The target is the damage-inducible protein DinB from Acidobacteriota, or possibly one domain of it.

Target sequence: MSRIQEIADQINEEIPATEKMLARIPDDKLDWKPHEKSMSLGQLAGHVADMYGWFDFVVGRDKLDFAEPYDYPQQFDSATLVAYLKKRVEDSHKTLQNAASDDVLNETWTLQNGDQILWQDKKNVVVRSTFGHIAHHRGQLAVYLRLLDIPVPAIYGPSADEGIM

Starting binder, an 82-residue miniprotein: MKKKPKYKPLPKGNTPLLYMIRDFMTFLARQRIEQVPESEDTKEAEEAIEEADALDLDKQEGQDEIFDIIIELSEFMERNKQ

Modelled complex:
Amino acid sequence: MSRIQEIADQINEEIPATEKMLARIPDDKLDWKPHEKSMSLGQLAGHVADMYGWFDFVVGRDKLDFAEPYDYPQQFDSATLVAYLKKRVEDSHKTLQNAASDDVLNETWTLQNGDQILWQDKKNVVVRSTFGHIAHHRGQLAVYLRLLDIPVPAIYGPSADEGIM
Amino acid sequence: MKKKPKYKPLPKGNTPLLYMIRDFMTFLARQRIEQVPESEDTKEAEEAIEEADALDLDKQEGQDEIFDIIIELSEFMERNKQ
Repeated sequence: MSRIQEIADQINEEIPATEKMLARIPDDKLDWKPHEKSMSLGQLAGHVADMYGWFDFVVGRDKLDFAEPYDYPQQFDSATLVAYLKKRVEDSHKTLQNAASDDVLNETWTLQNGDQILWQDKKNVVVRSTFGHIAHHRGQLAVYLRLLDIPVPAIYGPSADEGIM
Repeated sequence: MKKKPKYKPLPKGNTPLLYMIRDFMTFLARQRIEQVPESEDTKEAEEAIEEADALDLDKQEGQDEIFDIIIELSEFMERNKQ
């Protein structure tokens, strides 16, 4: 199995739990924060959904330029968070399906702001890190749901609300 | 009194990219710190990471500062390649 196919398979394994969590977000709590220094629920949920599109963004392109527009919804609710997740997943799958071989993962990806190069590394480094960030922020989202008394889905194992032994 | 921006304001909607990039850059810099001997260089990188984590990226001041920190961390990683 190619590395590209392993990436696509892992994306598919992560989606069901993320979709469940986004679907449970109460629309009237999107501005809620557990602390002044924390992201709001809406910011965190949007960030989690957006990360599924980074496989497209990195594998399918040679650079990210902060001076170019990024197509991100101006407002969310639970339904539009789920729709955004599905759109970002679709973008990533399309790009992964079109990759000619695993050699793309050894290509350089550039982070820039106009003419200023900020950082460069191999695409595989960014791709590998993205799965860890999804898990990390989704763990934060589970805590947010708990603090709001919303049932937390099973993710990698049972939760107090689902799959209790 | 509010300061003038150091960098051109980002297009609306680009703020989520800063959260993602902060996550990546601080993660990679932490990984490099663990791979090399402790020095003034690694202590400065740790301070930059802490500063980055504390920024409010929804505000122009935070956006200006994060770009400076991204460059600092990139230079740290370049100086300390394996």

The site on the target combines a helical surface (H47, D50, W54, H133, H137), a loop running through F66 and Y70, and strands carrying L111, L118 and W119. The binder meets it mainly with its first helix, helped by its N-terminal loop and third helix.

Every structure here is a model, and every reported effect on binding comes from calculation rather than experiment. Each round makes one or more replacements in the parent sequence, the best design up to that point.

## Round 1: K12D

K12D leaves predicted affinity essentially unchanged. The binder's lysine rests against target Q74, while the aspartate finds no lasting partner, suggesting that this contact matters little. The parent sequence stays.

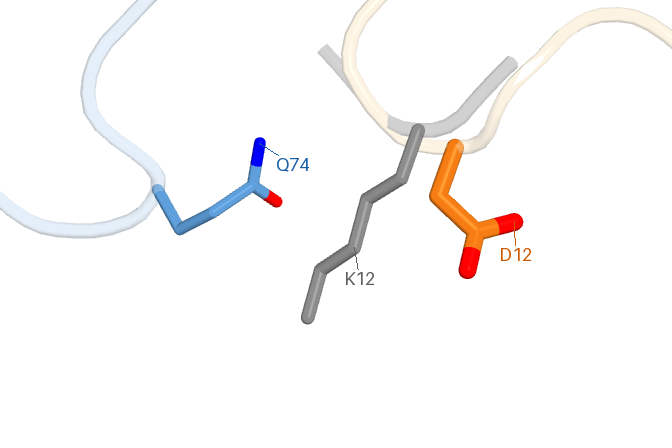
K12D beside target Q74, with the old side chain in gray, the new one in orange and target residues in blue. In every panel, a dashed line is a polar contact in that particular model; the text goes by what most predictions agree on, which may be fewer bonds.

## Round 2: M20E

M20E is expected to enhance affinity greatly. Methionine lies against target H47, M51 and W54. Glutamate keeps the H47 contact and accepts a hydrogen bond from W54, though it also comes close to the like-charged target D50. Satisfying the tryptophan's ring NH plausibly outweighs that repulsion. M20E enters the parent sequence.

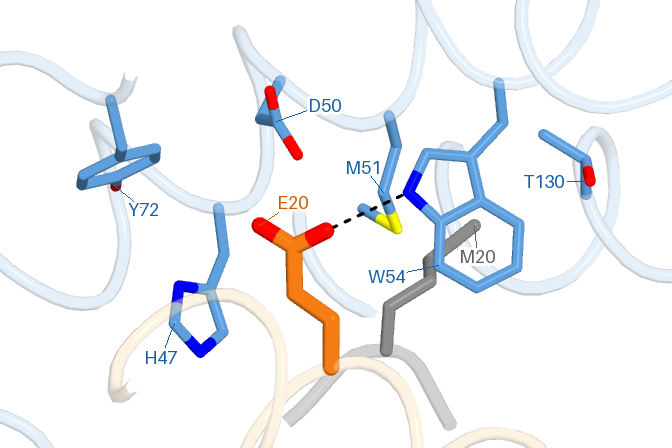
M20E among target H47, D50, M51 and W54.

## Round 3: L18I, Y19W, S74N

Together, L18I, Y19W and S74N underperform badly in silico. Isoleucine only grazes target F66, which leucine contacts well. Tryptophan gains contacts with target M39 and Q43, and residue 74 remains against target W119. Looser packing at F66 could contribute, but this round cannot separate the replacements. None is kept.

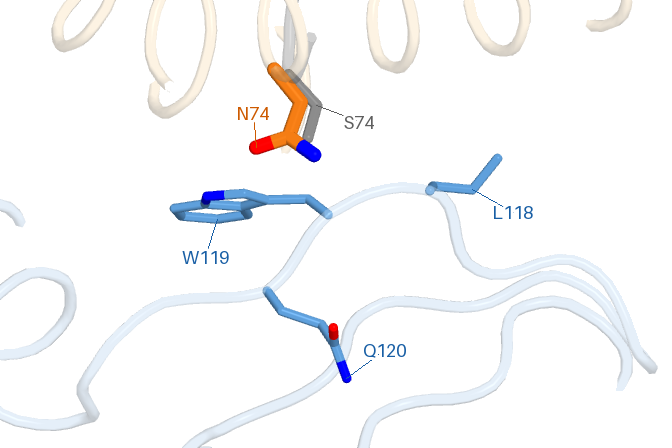
S74N near target L118, W119 and Q120.

## Round 4: L10R, D23H, F27D

The combination of L10R, D23H and F27D is expected to reduce affinity. Arginine still reaches target F66. However, binder residue 23 loses its hydrogen bond to target H137, and residue 27 trades an aromatic contact with target H133 for a glancing one. Either loss could explain the result, and the set is dropped.

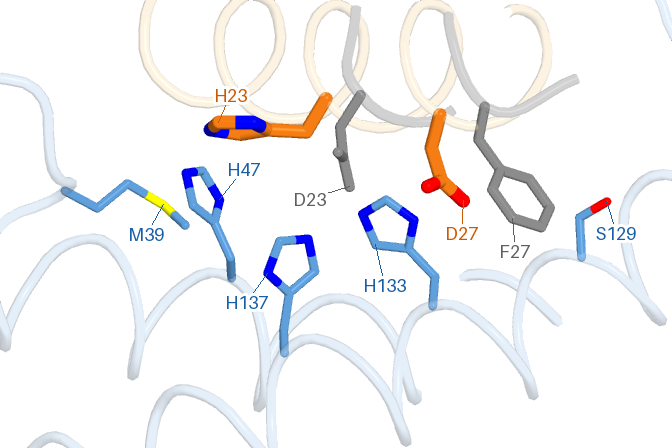
D23H and F27D facing target H47, H133 and H137.

## Round 5: N14Q

With N14Q, predicted affinity holds steady. Asparagine hydrogen-bonds to the target backbone at F66, E68 and Y70, whereas the longer glutamine retains only the E68 bond. The contacts do not explain why this costs so little. The parent sequence keeps N14.

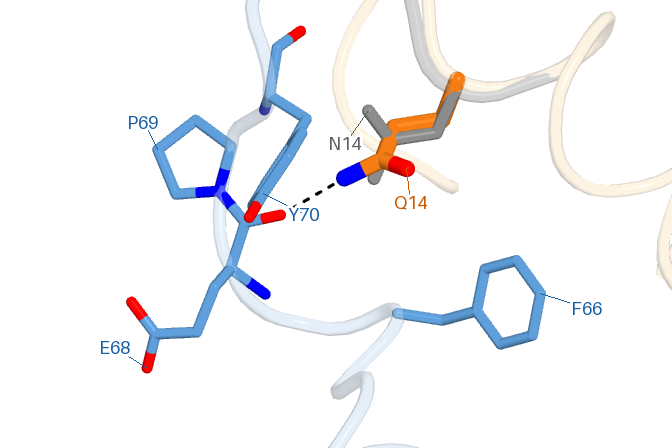
N14Q along target F66, E68, P69 and Y70.

## Round 6: P16I

P16I performs on a par with the parent sequence in silico. Proline touches target Y72, and isoleucine extends that contact to H47 and Y70. Elsewhere, binder L17 gains target F57 while binder F27 loses target H133. The changes bring no net benefit, so proline stays.

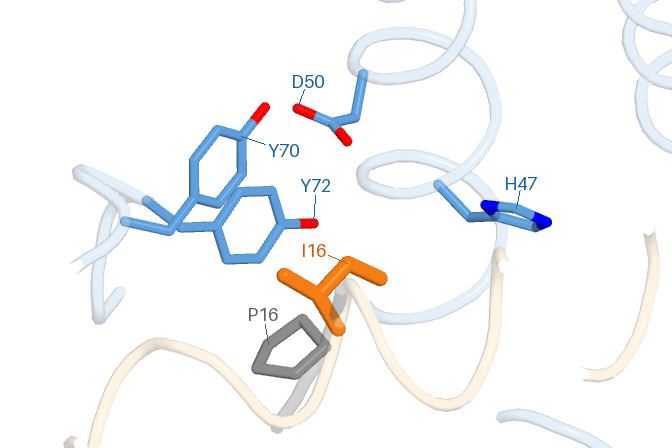
P16I near target H47, Y70 and Y72.

## Round 7: P11S, P16Y, I33L

No real shift in affinity is expected from P11S, P16Y and I33L. Serine gives up proline's contacts with target A67 and P69, tyrosine keeps the one with target Y72, and residue 33 has no steady partner either way. These positions appear tolerant, and the parent sequence is unchanged.

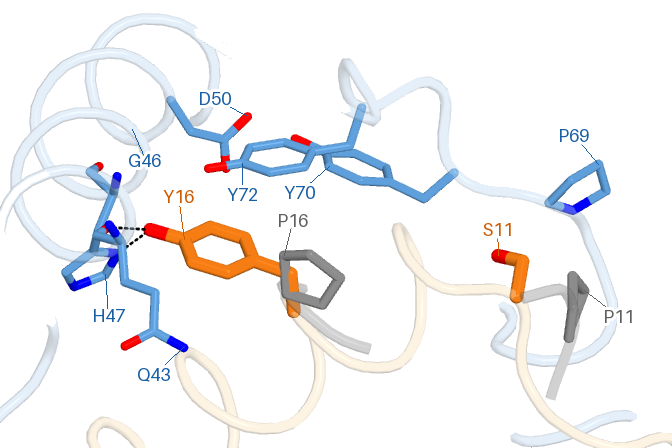
P11S and P16Y with target H47, P69, Y70 and Y72.

## Round 8: I21L

I21L underperforms in silico. Isoleucine nestles among target W54, L64, F66 and L111, but leucine reaches only F66 and L111. The two side chains are the same size and branch at different carbons, so this hydrophobic pocket seems sensitive to shape. I21 is retained.

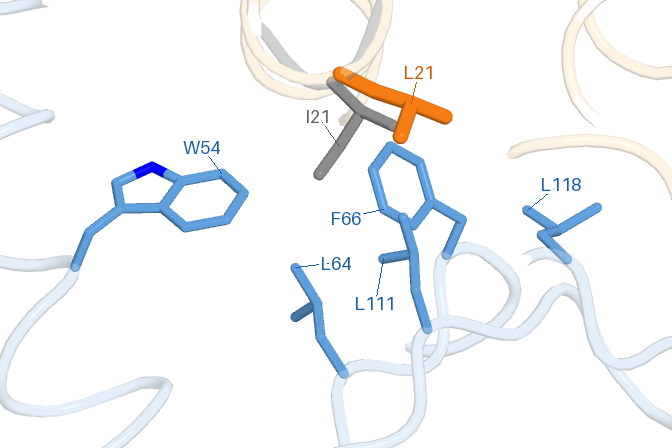
I21L amid target W54, L64, F66 and L111.

## Round 9: Y7F

Y7F makes no appreciable difference to predicted affinity. Both rings lie against target Q116, suggesting that the tyrosine hydroxyl adds little. The replacement is not adopted.

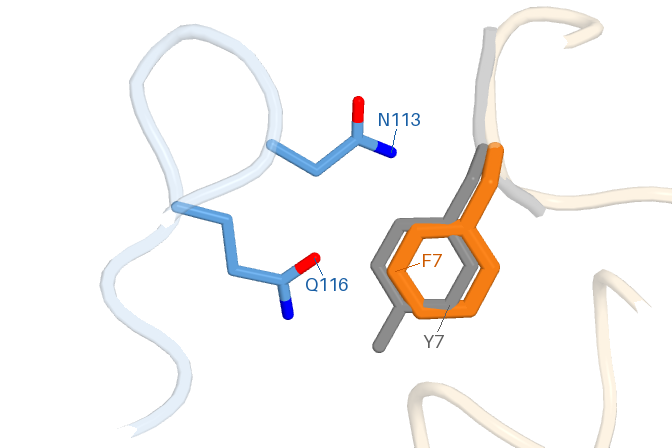
Y7F beside target N113 and Q116.

## Round 10: P5I, Y19K

P5I with Y19K is expected to enhance affinity. Residue 5 has no steady target contact before or after, and the new lysine merely brushes target Q43. The gains appear elsewhere: binder D23 hydrogen-bonds to target H133, binder F27 reaches target H136, and binder S74 bonds to the backbone of target L118. The effect may be indirect, and neither replacement can be credited alone. Both join the parent sequence.

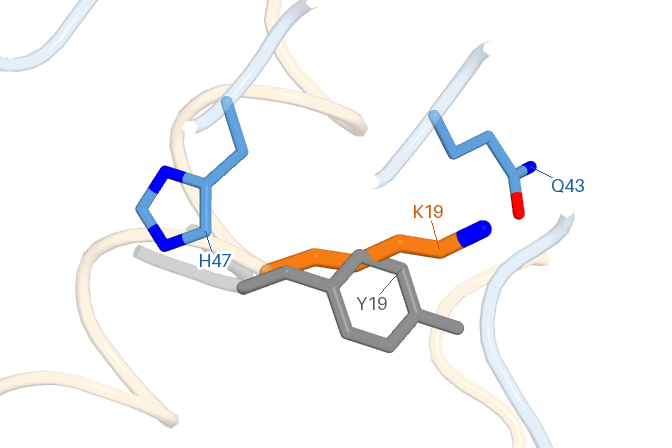
Y19K near target Q43 and H47.

## Round 11: G13E, T15I, P16E

G13E, T15I and P16E roughly match the parent sequence in silico. Glutamate 13 meets target P69, where glycine only skims Y70, Y72 and Q74. Residue 15 stays free of steady contacts, and residue 16 still touches target Y72. The start of this helix seems accommodating, but nothing is carried forward.

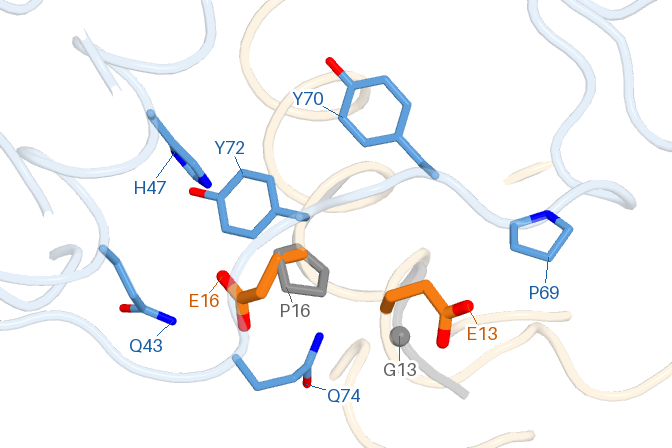
G13E and P16E near target P69, Y70, Y72 and Q74.

## Round 12: E20D, F67M, S74E

A large reduction in affinity is expected from E20D, F67M and S74E. The shorter aspartate still hydrogen-bonds to target W54, adds a bond to H47 and remains near D50. Methionine loses the contact between binder F67 and target F66. Glutamate 74 stays against target W119 but lacks serine's bond to the L118 backbone. With several possible causes, no single replacement can be blamed. All are discarded.

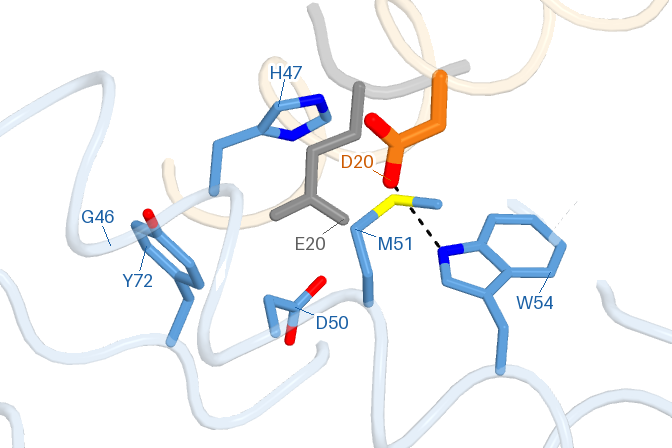
E20D among target H47, D50, W54 and Y72.

## Round 13: T15I, E44L, K59I

The set T15I, E44L and K59I outperforms the parent sequence in silico. None of these positions makes steady contact with the target, before or after. Binder K8, though, now touches target A67 and G114 and forms a backbone hydrogen bond with target N113. The replacements may influence how the N-terminal loop settles, although the contacts do not show how. All are carried forward.

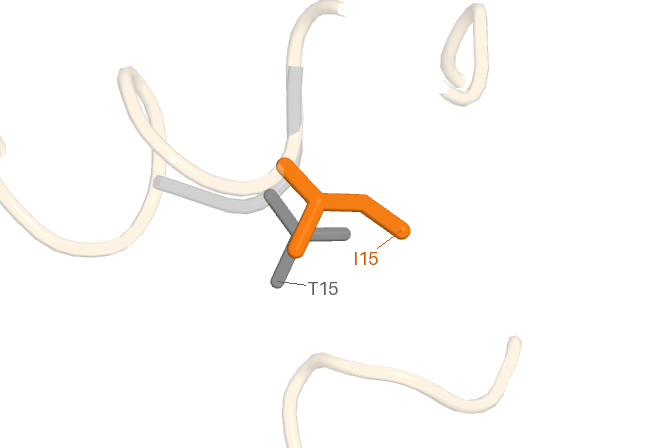
T15I, with no target residue close enough to be drawn.

## Round 14: E20Y

E20Y is expected to reduce affinity sharply. In the parent sequence, glutamate hydrogen-bonds to target W54 and Y72. Tyrosine gives up those bonds, lying against target H47, M51, W54 and H133 and bonding to T130 instead. The binder's N-terminal loop also loses contacts.

Taken with round 2, this suggests that a carboxylate placed to accept bonds from the target's aromatic side chains is worth more here than bulk. E20 stays.

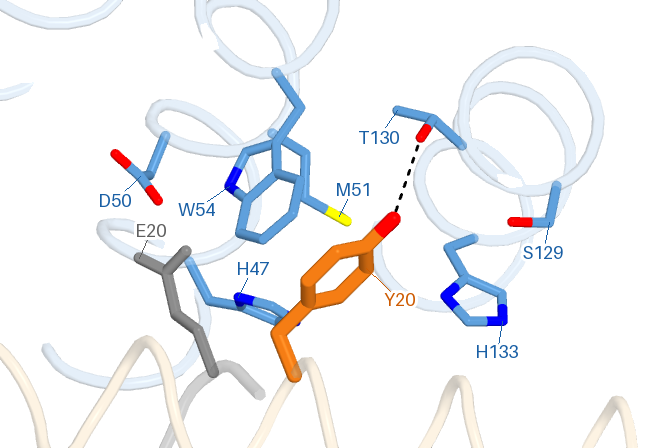
E20Y surrounded by target H47, M51, W54, T130 and H133.

## Round 15: L18V, I21V

Paired, L18V and I21V underperform in silico. Residue 18 still meets target F66, and residue 21 still meets target W54, F66 and L111, but binder K8 loses its hold on the target. The smaller valines may fill this hydrophobic patch less completely. Neither is kept.

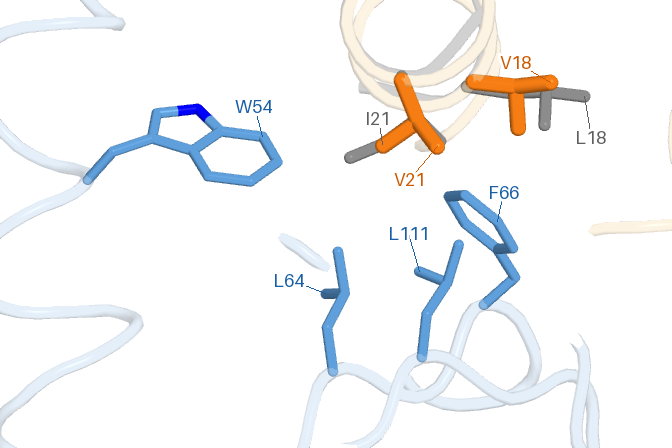
L18V and I21V beside target W54, L64, F66 and L111.

## Round 16: I5S, P16Y, D23S

Affinity is expected to fall steeply with I5S, P16Y and D23S. Serine 5 loses the contact that I5 now makes with target Q116, and binder K8 lets go too. Tyrosine 16 adds a hydrogen bond to the backbone of target H47. Serine 23 hardly reaches target H133, whereas aspartate bonds to H47, H133 and H137.

Since P16Y was tolerated in round 7, the lost histidine bonds and the loosened loop are likelier causes, though neither is isolated. The parent sequence stands.

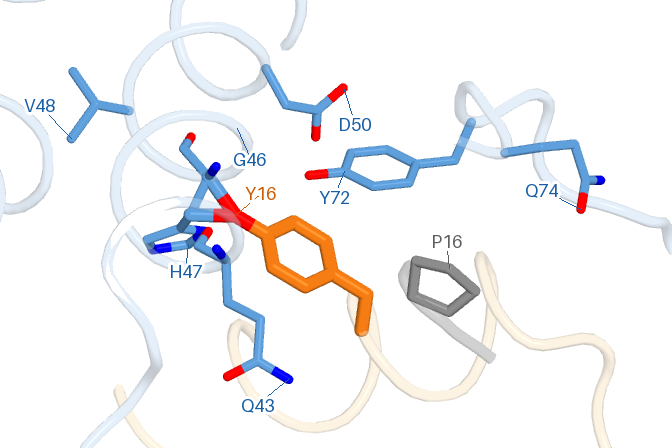
P16Y near target H47, Y72 and Q74.

## Round 17: S74N

On its own, S74N underperforms by a wide margin in silico. Both side chains touch target W119, so the local contacts offer little explanation, although binder I5 and K8 lose contacts farther away. This replacement may account for much of round 3. With S74E also part of a poor set in round 12, one reading is that there is little room beside the target's strand. Serine stays.

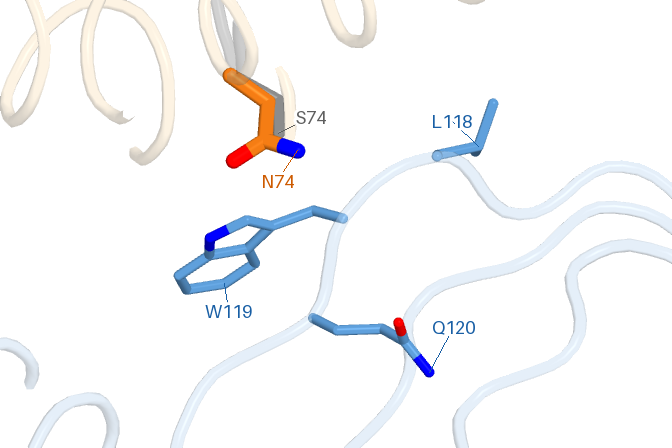
S74N alongside target L118, W119 and Q120.

## What this target wants

The best design carries P5I, T15I, Y19K, M20E, E44L and K59I, and it far outperforms the starting binder in silico, with a confidently predicted interface.

Final sequence: MKKKIKYKPLPKGNIPLLKEIRDFMTFLARQRIEQVPESEDTKLAEEAIEEADALDLDIQEGQDEIFDIIIELSEFMERNKQ

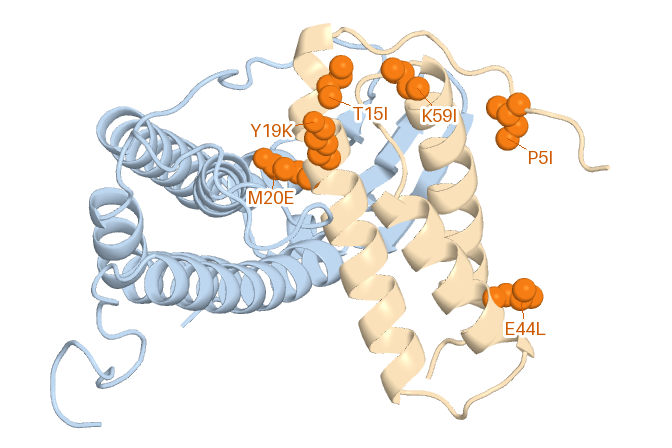
The final complex, with the target in pale blue, the binder in pale orange and side chains that differ from the start as orange spheres.

The predictions favor a first helix that combines acidic and hydrophobic contacts. Glutamate at binder position 20 has the clearest support, accepting hydrogen bonds from target W54 and Y72. Binder D23 faces target H47, H133 and H137, with binder F27 against H133 nearby, although both were changed only in combinations.

On the hydrophobic side, the models favor isoleucine at binder position 21, among target W54, F66 and L111, with binder L18 also covering F66. Binder L17, F24, M25 and L28 extend this surface but were never varied. On the third helix, binder F67, I70 and I71 rest on target L118, and a small serine is preferred at position 74 beside target W119.

Binder positions 7, 11 to 14 and 16 appear tolerant of the replacements tried, while changes away from the interface can still help. The predictions argue against methionine or tyrosine at 20, leucine at 21 and asparagine at 74. More tentatively, they discourage shrinking 18 and 21 together or giving up the aspartate at 23.